The target is a type II toxin-antitoxin system HigB family toxin.

Target sequence: MNVISRKKLKAFYDATSERRRHAKAFEDWFKLCRKARWQTFQDVKALFGQTDTARDTATRRTATIFDIGGNKYRIVTLIDYLRQTVFITHVMDHAEYDRQKWKKEI

Starting nanobody, numbered sequentially along its chain: EVQLVESGGGLVQPGGSLRLSCAASGVTFNYVLMGWFRQAPGKGREFVATHLNYGSNRRTNYADSVKGRFTISRDNAGNSVYLQMNSLRAEDTAVYYCLFMDLDDDPNAPIKRYWGQGTQVTVSS

Structure prediction before any mutation:
Amino acid sequence: MNVISRKKLKAFYDATSERRRHAKAFEDWFKLCRKARWQTFQDVKALFGQTDTARDTATRRTATIFDIGGNKYRIVTLIDYLRQTVFITHVMDHAEYDRQKWKKEI
Amino acid sequence: EVQLVESGGGLVQPGGSLRLSCAASGVTFNYVLMGWFRQAPGKGREFVATHLNYGSNRRTNYADSVKGRFTISRDNAGNSVYLQMNSLRAEDTAVYYCLFMDLDDDPNAPIKRYWGQGTQVTVSS
């Protein structure tokens, strides 16, 4: 899959020393997504079983949300299975994710 | 050179249990996905349970339909993966395939997939 963009991941995990301890987990997630050729959400769950979806009824977009660092962080994405592209929209800690502000921004 | 040998399928009553085994040879266990897919008559092959080992990503994954009933495990000393299937239902009837994916740490290396021959699981009263 084409993953857009690694810059957003680095900006997030470079921001604090605590996040930096999980840099390899974020980078390993990125590498796997780059190698993968997902056709459906089933294919995503076979690699990342804690992945969830959230549908925005206004835009009819489905966000795919990945868990990083044993439930510490979330990567919110939009996946175009036809174009084989993963768009990273948000990277946040679990507390920010639970506040759901990101839902208004996708 | 990679060989997968499946066993443990059979006929069982609803609510029963089976344990599937997959013996793998010719493999290394860094940067791999191992697990089980199934195919029911007239359906596509679907994900059941997998174990991922990819750098710092070590996780066990389950399809929602089998969570709490099925358990994937791995032999510490051997190259085997197991699927313990409890509380079996008619809808679990399928051919179960062992999957091995060589994921490789190299971002330019293609993913290599190897499938077992399949083992039939039939849940019927």
């Amino acid at each position: 899959m084409n993953v857009i963009s690694r810059k957003k991941l680095k900006a997030f995990y470079d921001a604090t020393s605590e996040r930096r301890r999980h840099a390899k987990a974020f980078e390993d997630w990125f590498k796997l997504c780059r190698k993968a050729r997902w056709q459906t959400f089933q294919d995503v769950k076979a690699l990342f079983g804690q992945t969830d979806t959230a549908r925005d009824t206004a835009t009819r977009r489905t966000a795919t949300i990945f868990d990083i660092g044993g439930n510490k962080y979330r990567i919110v994405t939009l996946i175009d299975y036809l174009r084989q592209t993963v768009f990273i929209t948000h990277v946040m800690d679990h507390a920010e994710y639970d506040r759901q502000k990101w839902k208004k921004e996708i | 050179e990679v060989q997968l040998v499946e066993s443990g399928g059979g006929l069982v009553q609803p609510g029963g249990s089976l344990r599937l085994s997959c013996a793998a040879s010719g493999v290394t266990f860094n940067y791999v996905l191992m697990g089980w897919f199934r195919q029911a008559p007239g359906k596509g092959r679907e994900f059941v349970a997998t174990h991922l080992n990819y750098g710092s990503n070590r996780r066990t994954n389950y399809a929602d339909s089998v969570k709490g009933r099925f358990t994937i495990s791995r032999d510490n000393a051997g190259n085997s993966v197991y699927l313990q299937m409890n509380s079996l239902r008619a809808e679990d009837t399928a051919v179960y395939y062992c999957l091995f994916m060589d994921l490789d740490d190299d971002p330019n290396a293609p993913i290599k997939r190897y499938w077992g021959q399949g083992t039939q699981v039939t849940v019927s009263s």

The structures and binding effects described here are computed predictions, not measurements.

## Candidate 1: Ala109Val

Ala109, in the binder's CDR3 loop, hydrogen-bonds through its backbone to the target's Lys35. What does Ala109Val do to the starting design?

Predicted binding is about the same, so the starting design remains the running best. Valine keeps the hydrogen bond, as might be expected of a contact made by the main chain.

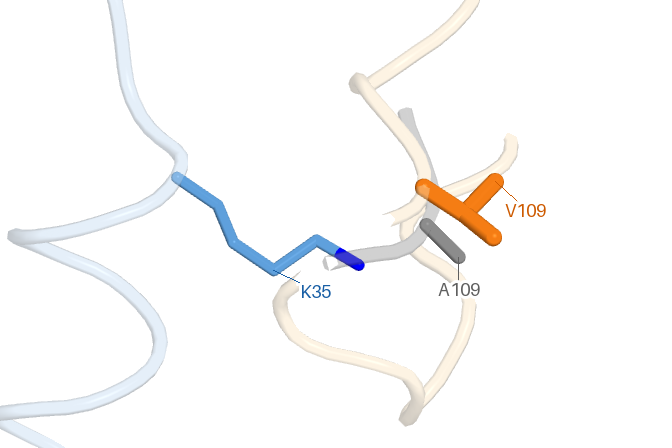
Ala109Val beside the target's Lys35, with the old side chain in gray, the new one in orange and the target in blue. Here and below, any dashes link polar atoms that lie close in one sampled model; the description keeps to bonds found in a majority of the models.

## Candidate 2: Arg59Tyr

In CDR2, Arg59 rests against the target's Phe48 and hydrogen-bonds to the backbone of its Asp67. How does Arg59Tyr fare?

This candidate is predicted to bind far more weakly and is dropped. No reliable bound structure emerges, so the cause is uncertain. A rigid ring may be unable to follow arginine's flexible path along the target's surface.

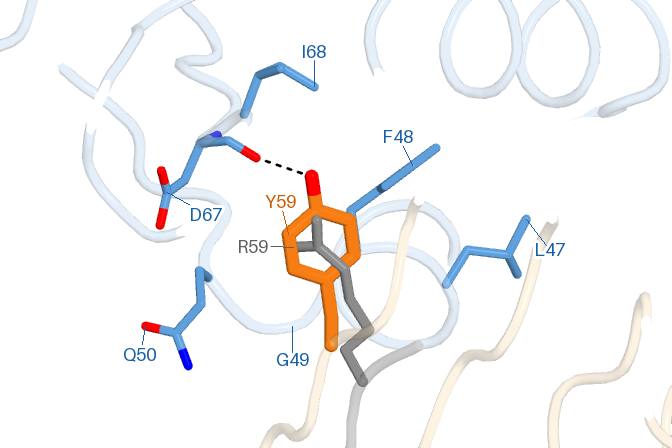
Arg59Tyr with target residues including Phe48, Gln50 and Asp67.

## Candidate 3: Leu103Trp

Leu103 of CDR3 touches the target's Leu32, while its backbone hydrogen-bonds to the target's Lys35. What follows from Leu103Trp?

Predicted binding hardly moves, and leucine stays. Tryptophan gives up both contacts and lies against Lys35 instead. Elsewhere the binder gains packing on the target's Ala46 and Leu32 but loses polar links to its Asp67 and Lys45, so gains and losses may cancel.

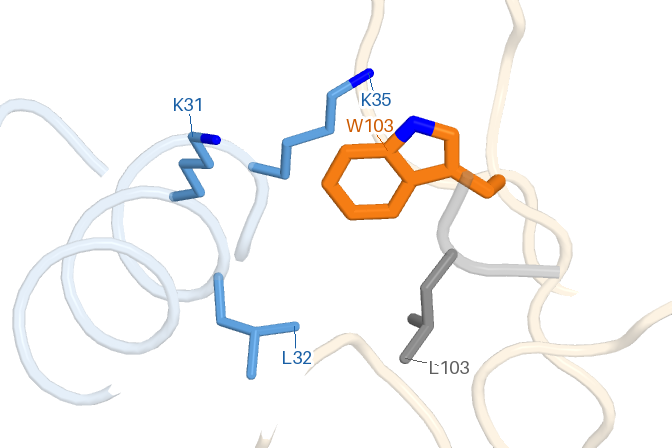
Leu103Trp near the target's Lys31, Leu32 and Lys35.

## Candidate 4: Asp105Glu

Asp105 in CDR3 forms a salt bridge with the target's Lys31 but also sits near the like charge of its Asp28. What is the effect of Asp105Glu?

The candidate is predicted to bind about as well as the running best and is not kept. Glutamate has no lasting contact with the target. Losing an attraction and a repulsion together plausibly leaves little net difference.

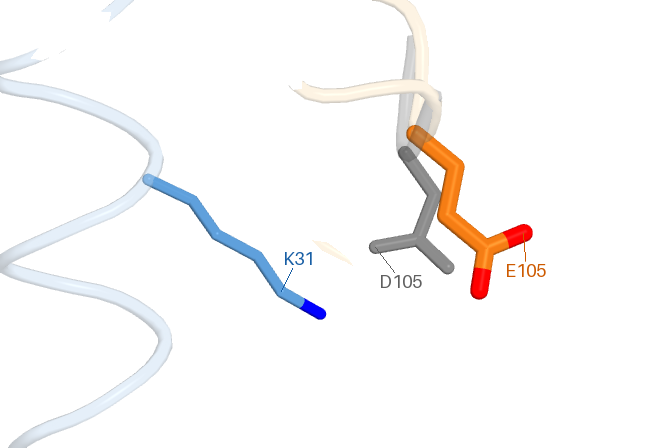
Asp105Glu and the target's Lys31.

## Candidate 5: Leu52Phe

Leu52 of CDR2 makes a hydrophobic contact with Leu32 on a target helix. How does Leu52Phe compare?

Predicted binding is weaker, and the change is discarded. The ring reaches both Leu32 and Leu47 of the target, but the binder's Asn61 loses its hydrogen bond to the Leu47 backbone, and its Asp64 loses a salt bridge to the target's Lys45. The extra bulk may shift how the nanobody sits.

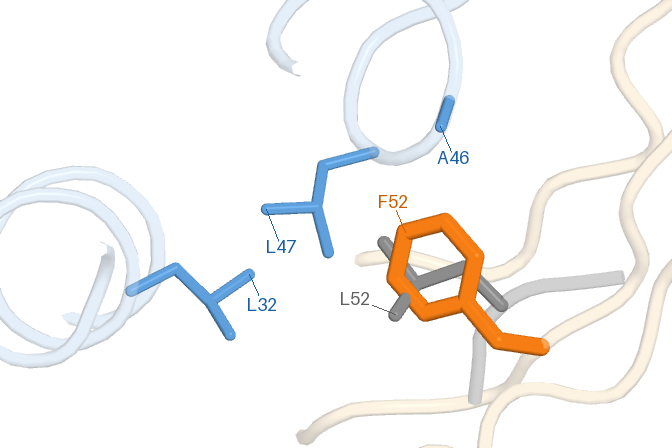
Leu52Phe among the target's Leu32, Ala46 and Leu47.

## Candidate 6: Ser56Glu

The backbone of Ser56, in CDR2, hydrogen-bonds to the target's Asp28. What happens with Ser56Glu?

Predicted binding is essentially unchanged, so the running best stands. Glutamate keeps the backbone bond and adds packing against the target's Lys24 and Ala25. Any benefit may be offset by bringing a negative charge near Asp28.

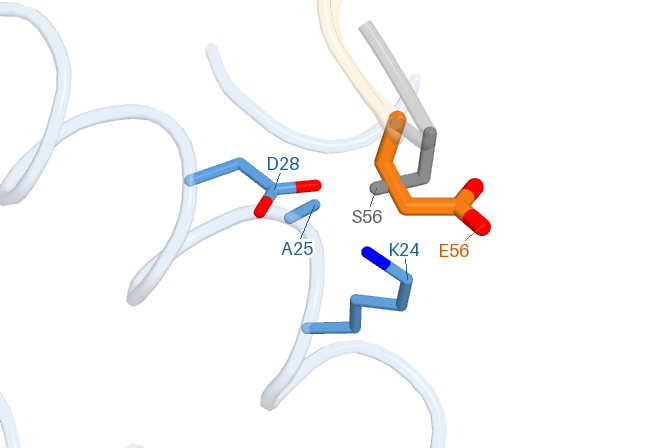
Ser56Glu alongside the target's Lys24, Ala25 and Asp28.

## Candidate 7: Leu52Ile

The binder's Leu52 lies against the target's Leu32. What comes of Leu52Ile, which keeps the size but moves the branch closer to the backbone?

It is predicted to bind more tightly and becomes the running best. Ile52 contacts the target's Leu47 in place of Leu32, and the binder's Asn57 now touches the target's Phe48, although binder residues Arg59 and Asn61 each lose a hydrogen bond. Isoleucine's shape probably suits this hydrophobic patch without the bulk of phenylalanine.

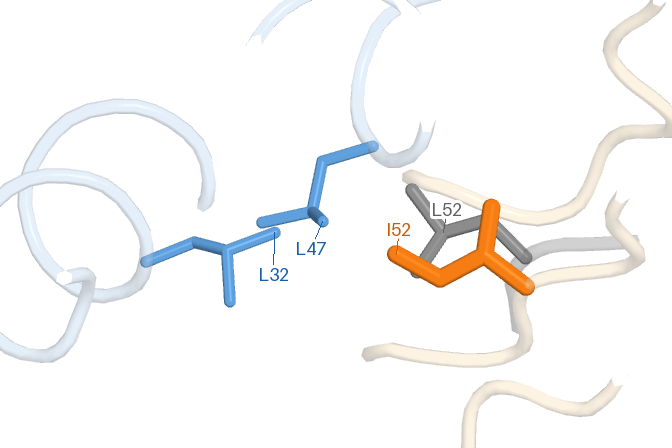
Leu52Ile with the target's Leu32 and Leu47.

## Candidate 8: Ala109Val

With Ile52 carried forward, the binder's Ala109 still makes its backbone hydrogen bond to the target's Lys35. How does Ala109Val behave in this setting?

It makes no real difference to predicted binding, and alanine is retained. The bond persists, and valine's extra carbons find no new partner on the target.

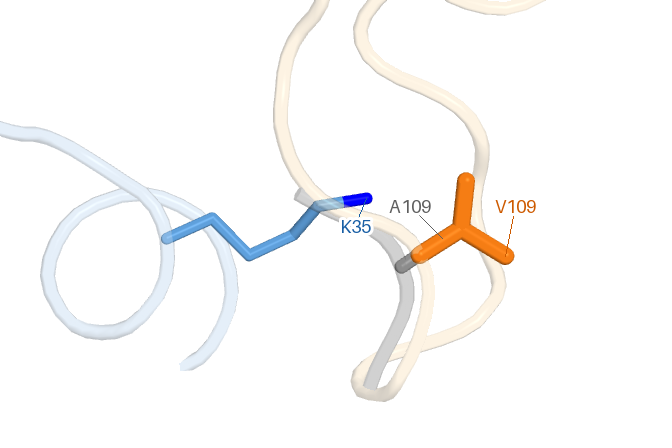
Ala109Val next to the target's Lys35.

## Candidate 9: Ile111Gln

Ile111 of CDR3 leans on the target's Lys35. What does the polar replacement Ile111Gln do?

The change is predicted to weaken binding and is left behind. Glutamine still touches Lys35, but binder residues Ile52, Asn57 and Asp64 lose their contacts with the target's Leu47, Phe48 and Lys45, respectively. A nonpolar side chain probably sits better on lysine's hydrocarbon stem, which may steady the wider interface.

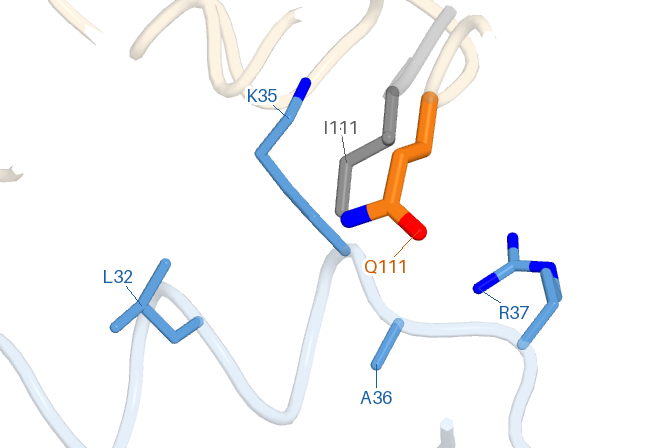
Ile111Gln near the target's Leu32, Lys35, Ala36 and Arg37.

## Candidate 10: Tyr54Glu

Tyr54 in CDR2 lies across Asp28, Lys31 and Leu32 of a target helix. What is the result of Tyr54Glu?

Predicted binding is much weaker, so tyrosine stays. The complex cannot be modelled with confidence, leaving no new contacts to inspect. Glutamate lacks the ring's broad packing surface and could also be repelled by Asp28.

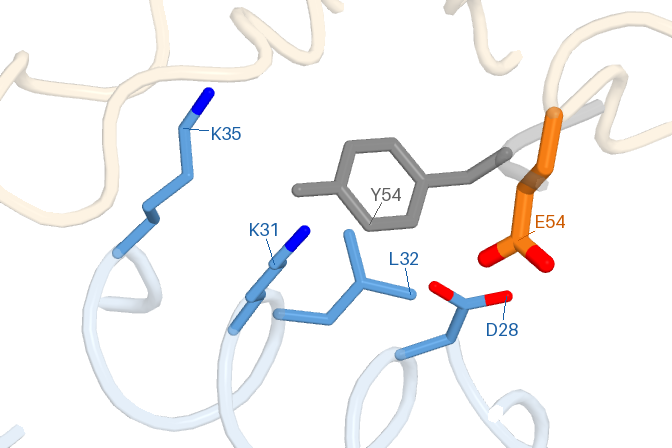
Tyr54Glu with the target's Asp28, Lys31, Leu32 and Lys35.

## Candidate 11: Ser56Thr

In the running best, the binder's Ser56 touches the target's Ala25 and hydrogen-bonds to its Asp28 through both backbone and side chain. How does Ser56Thr fare?

This change is predicted to strengthen binding, and it joins Leu52Ile in the running best. Threonine keeps those contacts and also reaches the target's Lys24, while the binder's Tyr54 and Asn57 let go of the target's Lys31 and Phe48. Glutamate reached Lys24 earlier without benefit, so the advantage may lie in adding a methyl group while retaining a neutral hydroxyl for Asp28.

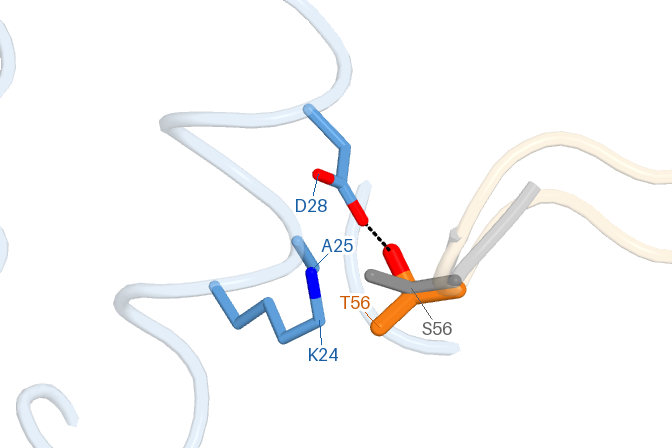
Ser56Thr beside the target's Lys24, Ala25 and Asp28.

## Candidate 12: Ile52Phe

The binder's Ile52 sits against the target's Leu47. With Thr56 now in place, what does Ile52Phe do?

The candidate is predicted to bind far more weakly and is rejected. Phenylalanine again spans the target's Leu32 and Leu47, but binder residues Thr56, Asn57 and Asp64 lose their links to the target's Ala25, Leu47 backbone and Lys45. As before, the ring seems to gain local contact by displacing other parts of the interface.

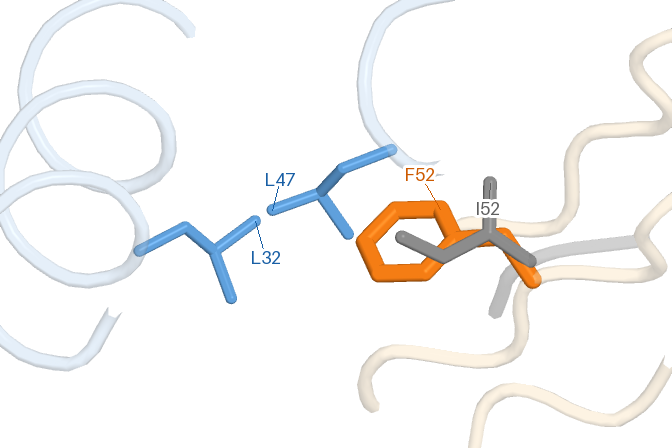
Ile52Phe and the target's Leu32 and Leu47.

## Candidate 13: Leu103Ile

The binder's Leu103 contacts the target's Leu32 and makes a backbone hydrogen bond to its Lys35. How does Leu103Ile compare?

Predicted binding is weaker, and leucine is kept. Isoleucine touches Leu32 and Lys35 but lacks the hydrogen bond. CDR2 contacts also rearrange, with Ile52 leaving the target's Leu47 and Tyr54 leaving its Asp28. Tryptophan lost the same bond at no net cost, so the CDR2 disturbance may matter more than the bond itself.

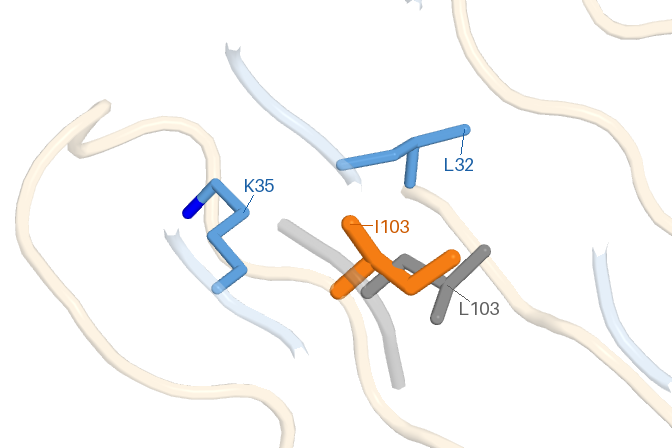
Leu103Ile near the target's Leu32 and Lys35.

## Candidate 14: Ala109Val

In the Leu52Ile + Ser56Thr binder, Ala109 retains its backbone hydrogen bond to the target's Lys35. What does Ala109Val do here?

Once more, predicted binding is about level and the running best is unchanged. Valine makes the same bond, suggesting that a slightly larger side chain is tolerated but has nothing to add.

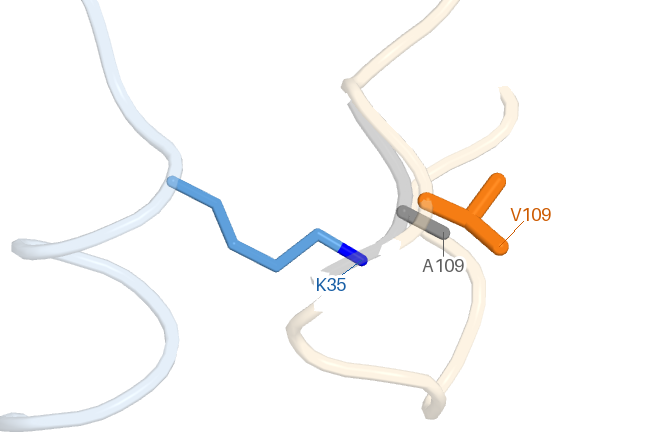
Ala109Val with the target's Lys35.

## Candidate 15: Ala109Gly

The binder's Ala109 meets the target's Lys35 through a main-chain hydrogen bond. What happens when Ala109Gly removes its methyl group?

The candidate is predicted to bind more weakly and is set aside. The bond survives, and the binder's Tyr54 even regains the target's Lys31, so the contacts do not explain the result. Glycine may loosen CDR3 in a way that alanine and valine do not.

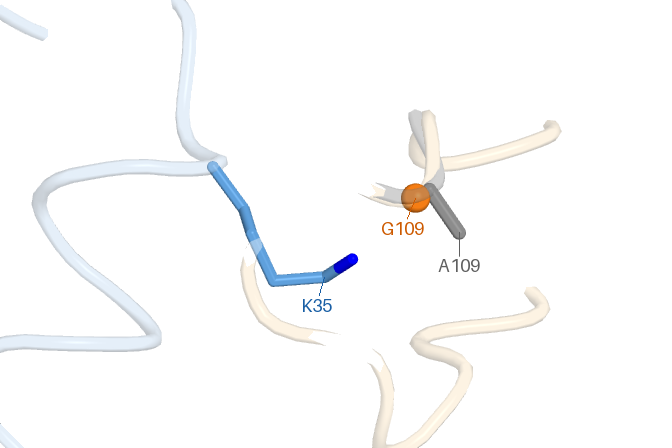
Ala109Gly beside the target's Lys35.

## Candidate 16: Arg113Lys

Arg113 of CDR3 only grazes the target's Arg37. What is the effect of Arg113Lys?

Predicted binding stays much the same, and arginine remains. Lysine keeps the positive charge and makes no persistent contact with the target, consistent with a peripheral position.

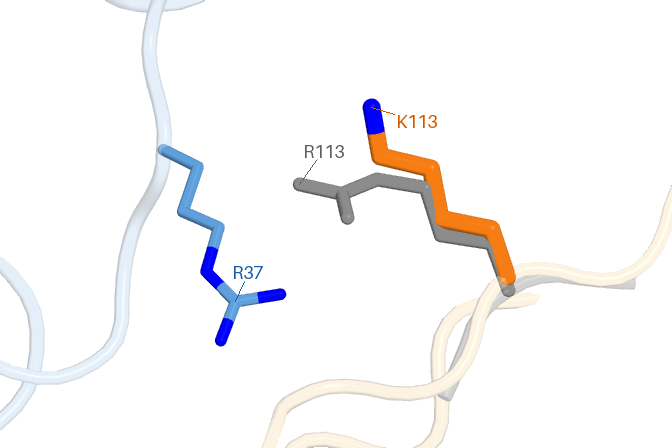
Arg113Lys and the target's Arg37.

## Candidate 17: Thr50Tyr

Thr50 in CDR2 nestles against the target's Ala46 and hydrogen-bonds to that residue's backbone. What follows from Thr50Tyr?

The change is predicted to weaken binding greatly and is not carried forward. There is no dependable model of the bound state. A likely explanation is that tyrosine is too large for a site so close to the target's main chain and cannot place its hydroxyl where threonine does.

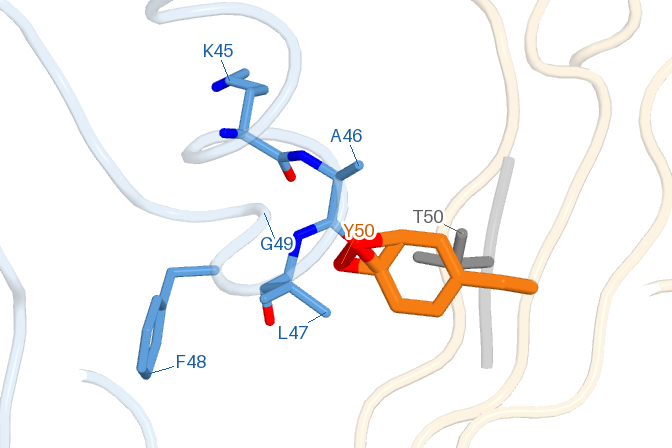
Thr50Tyr along the target segment from Lys45 to Gly49.

## Candidate 18: Tyr54Arg

The binder's Tyr54 now rests on the target's Asp28 and Leu32. How does Tyr54Arg fare?

Predicted binding is far weaker, so tyrosine is retained. Arginine forms a salt bridge with Asp28 and still touches Leu32, and CDR3 gains contacts. However, the binder's Thr56 loses its backbone bond to Asp28 and its packing on the target's Lys24 and Ala25. Since both charges fare badly at position 54, the neutral aromatic ring probably matters for seating CDR2 on this helix.

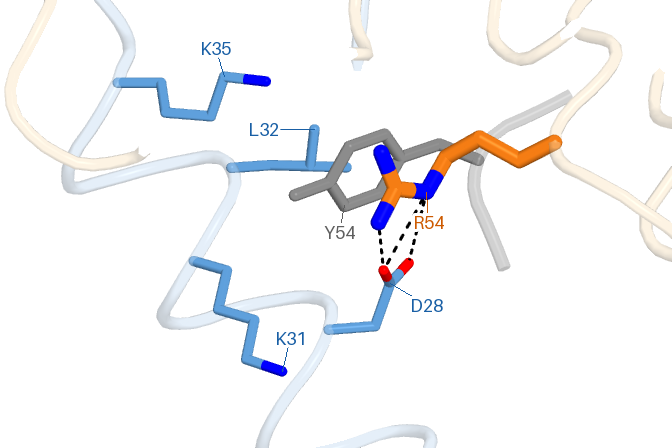
Tyr54Arg among the target's Asp28, Lys31, Leu32 and Lys35.

## Candidate 19: Asn57Asp

Asn57 of CDR2 hydrogen-bonds to the backbone of the target's Leu47. What does the similarly shaped replacement Asn57Asp do?

It is predicted to bind much more weakly, and the running best stands. Aspartate has no stable target contact. The binder's Arg59 takes over the bond to Leu47, but its Ile52 and Thr56 lose their packing. Asparagine's amide can donate a hydrogen bond to a backbone carbonyl and aspartate cannot, which may unsettle the loop.

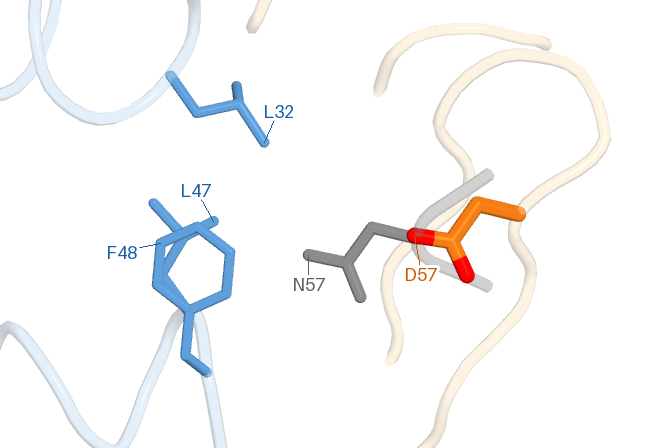
Asn57Asp near the target's Leu32, Leu47 and Phe48.

## What the predictions favor

The best design overall is candidate 11, Leu52Ile + Ser56Thr. It is predicted to bind far more tightly than the starting nanobody, and its interface is modelled with confidence.

Final sequence: EVQLVESGGGLVQPGGSLRLSCAASGVTFNYVLMGWFRQAPGKGREFVATHINYGTNRRTNYADSVKGRFTISRDNAGNSVYLQMNSLRAEDTAVYYCLFMDLDDDPNAPIKRYWGQGTQVTVSS

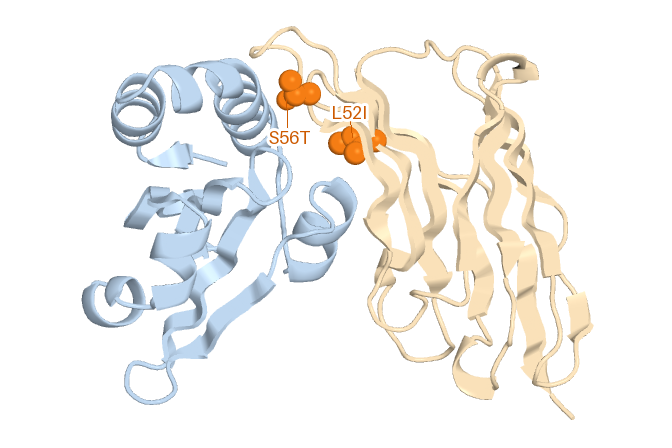
The final complex, with the target in pale blue, the binder in pale orange and the side chains changed by Leu52Ile + Ser56Thr as orange spheres.

The predictions favor a closely fitted CDR2. That means a small hydroxyl-bearing residue at binder position 50 for the target's Ala46, isoleucine at 52 for its Leu47, tyrosine at 54 over its Asp28 and Leu32, threonine at 56 for its Lys24, Ala25 and Asp28, and a neutral amide at 57 for its Leu47 backbone. Binder residues Leu33 and Met101 also surround the target's Leu47, while the framework's Phe37, Phe47, Asn61 and Asp64 engage the target between Gln42 and Gly49, though none of these was varied.

CDR3 holds the target's Lys35 largely through backbone hydrogen bonds from positions 103, 104, 106 and 109. Here the predictions favor leucine over isoleucine at 103, where tryptophan is also tolerated, alanine or valine at 109, and a nonpolar side chain at 111. Conservative changes at 105 and 113 make little predicted difference.

In the binder, they argue against aromatic bulk at 50 or 52, tyrosine in place of Arg59, either charge at 54, an acid at 57, glycine at 109 and glutamine at 111. A new local contact, even a salt bridge, tends not to be favored when it pulls neighboring CDR2 residues off the target.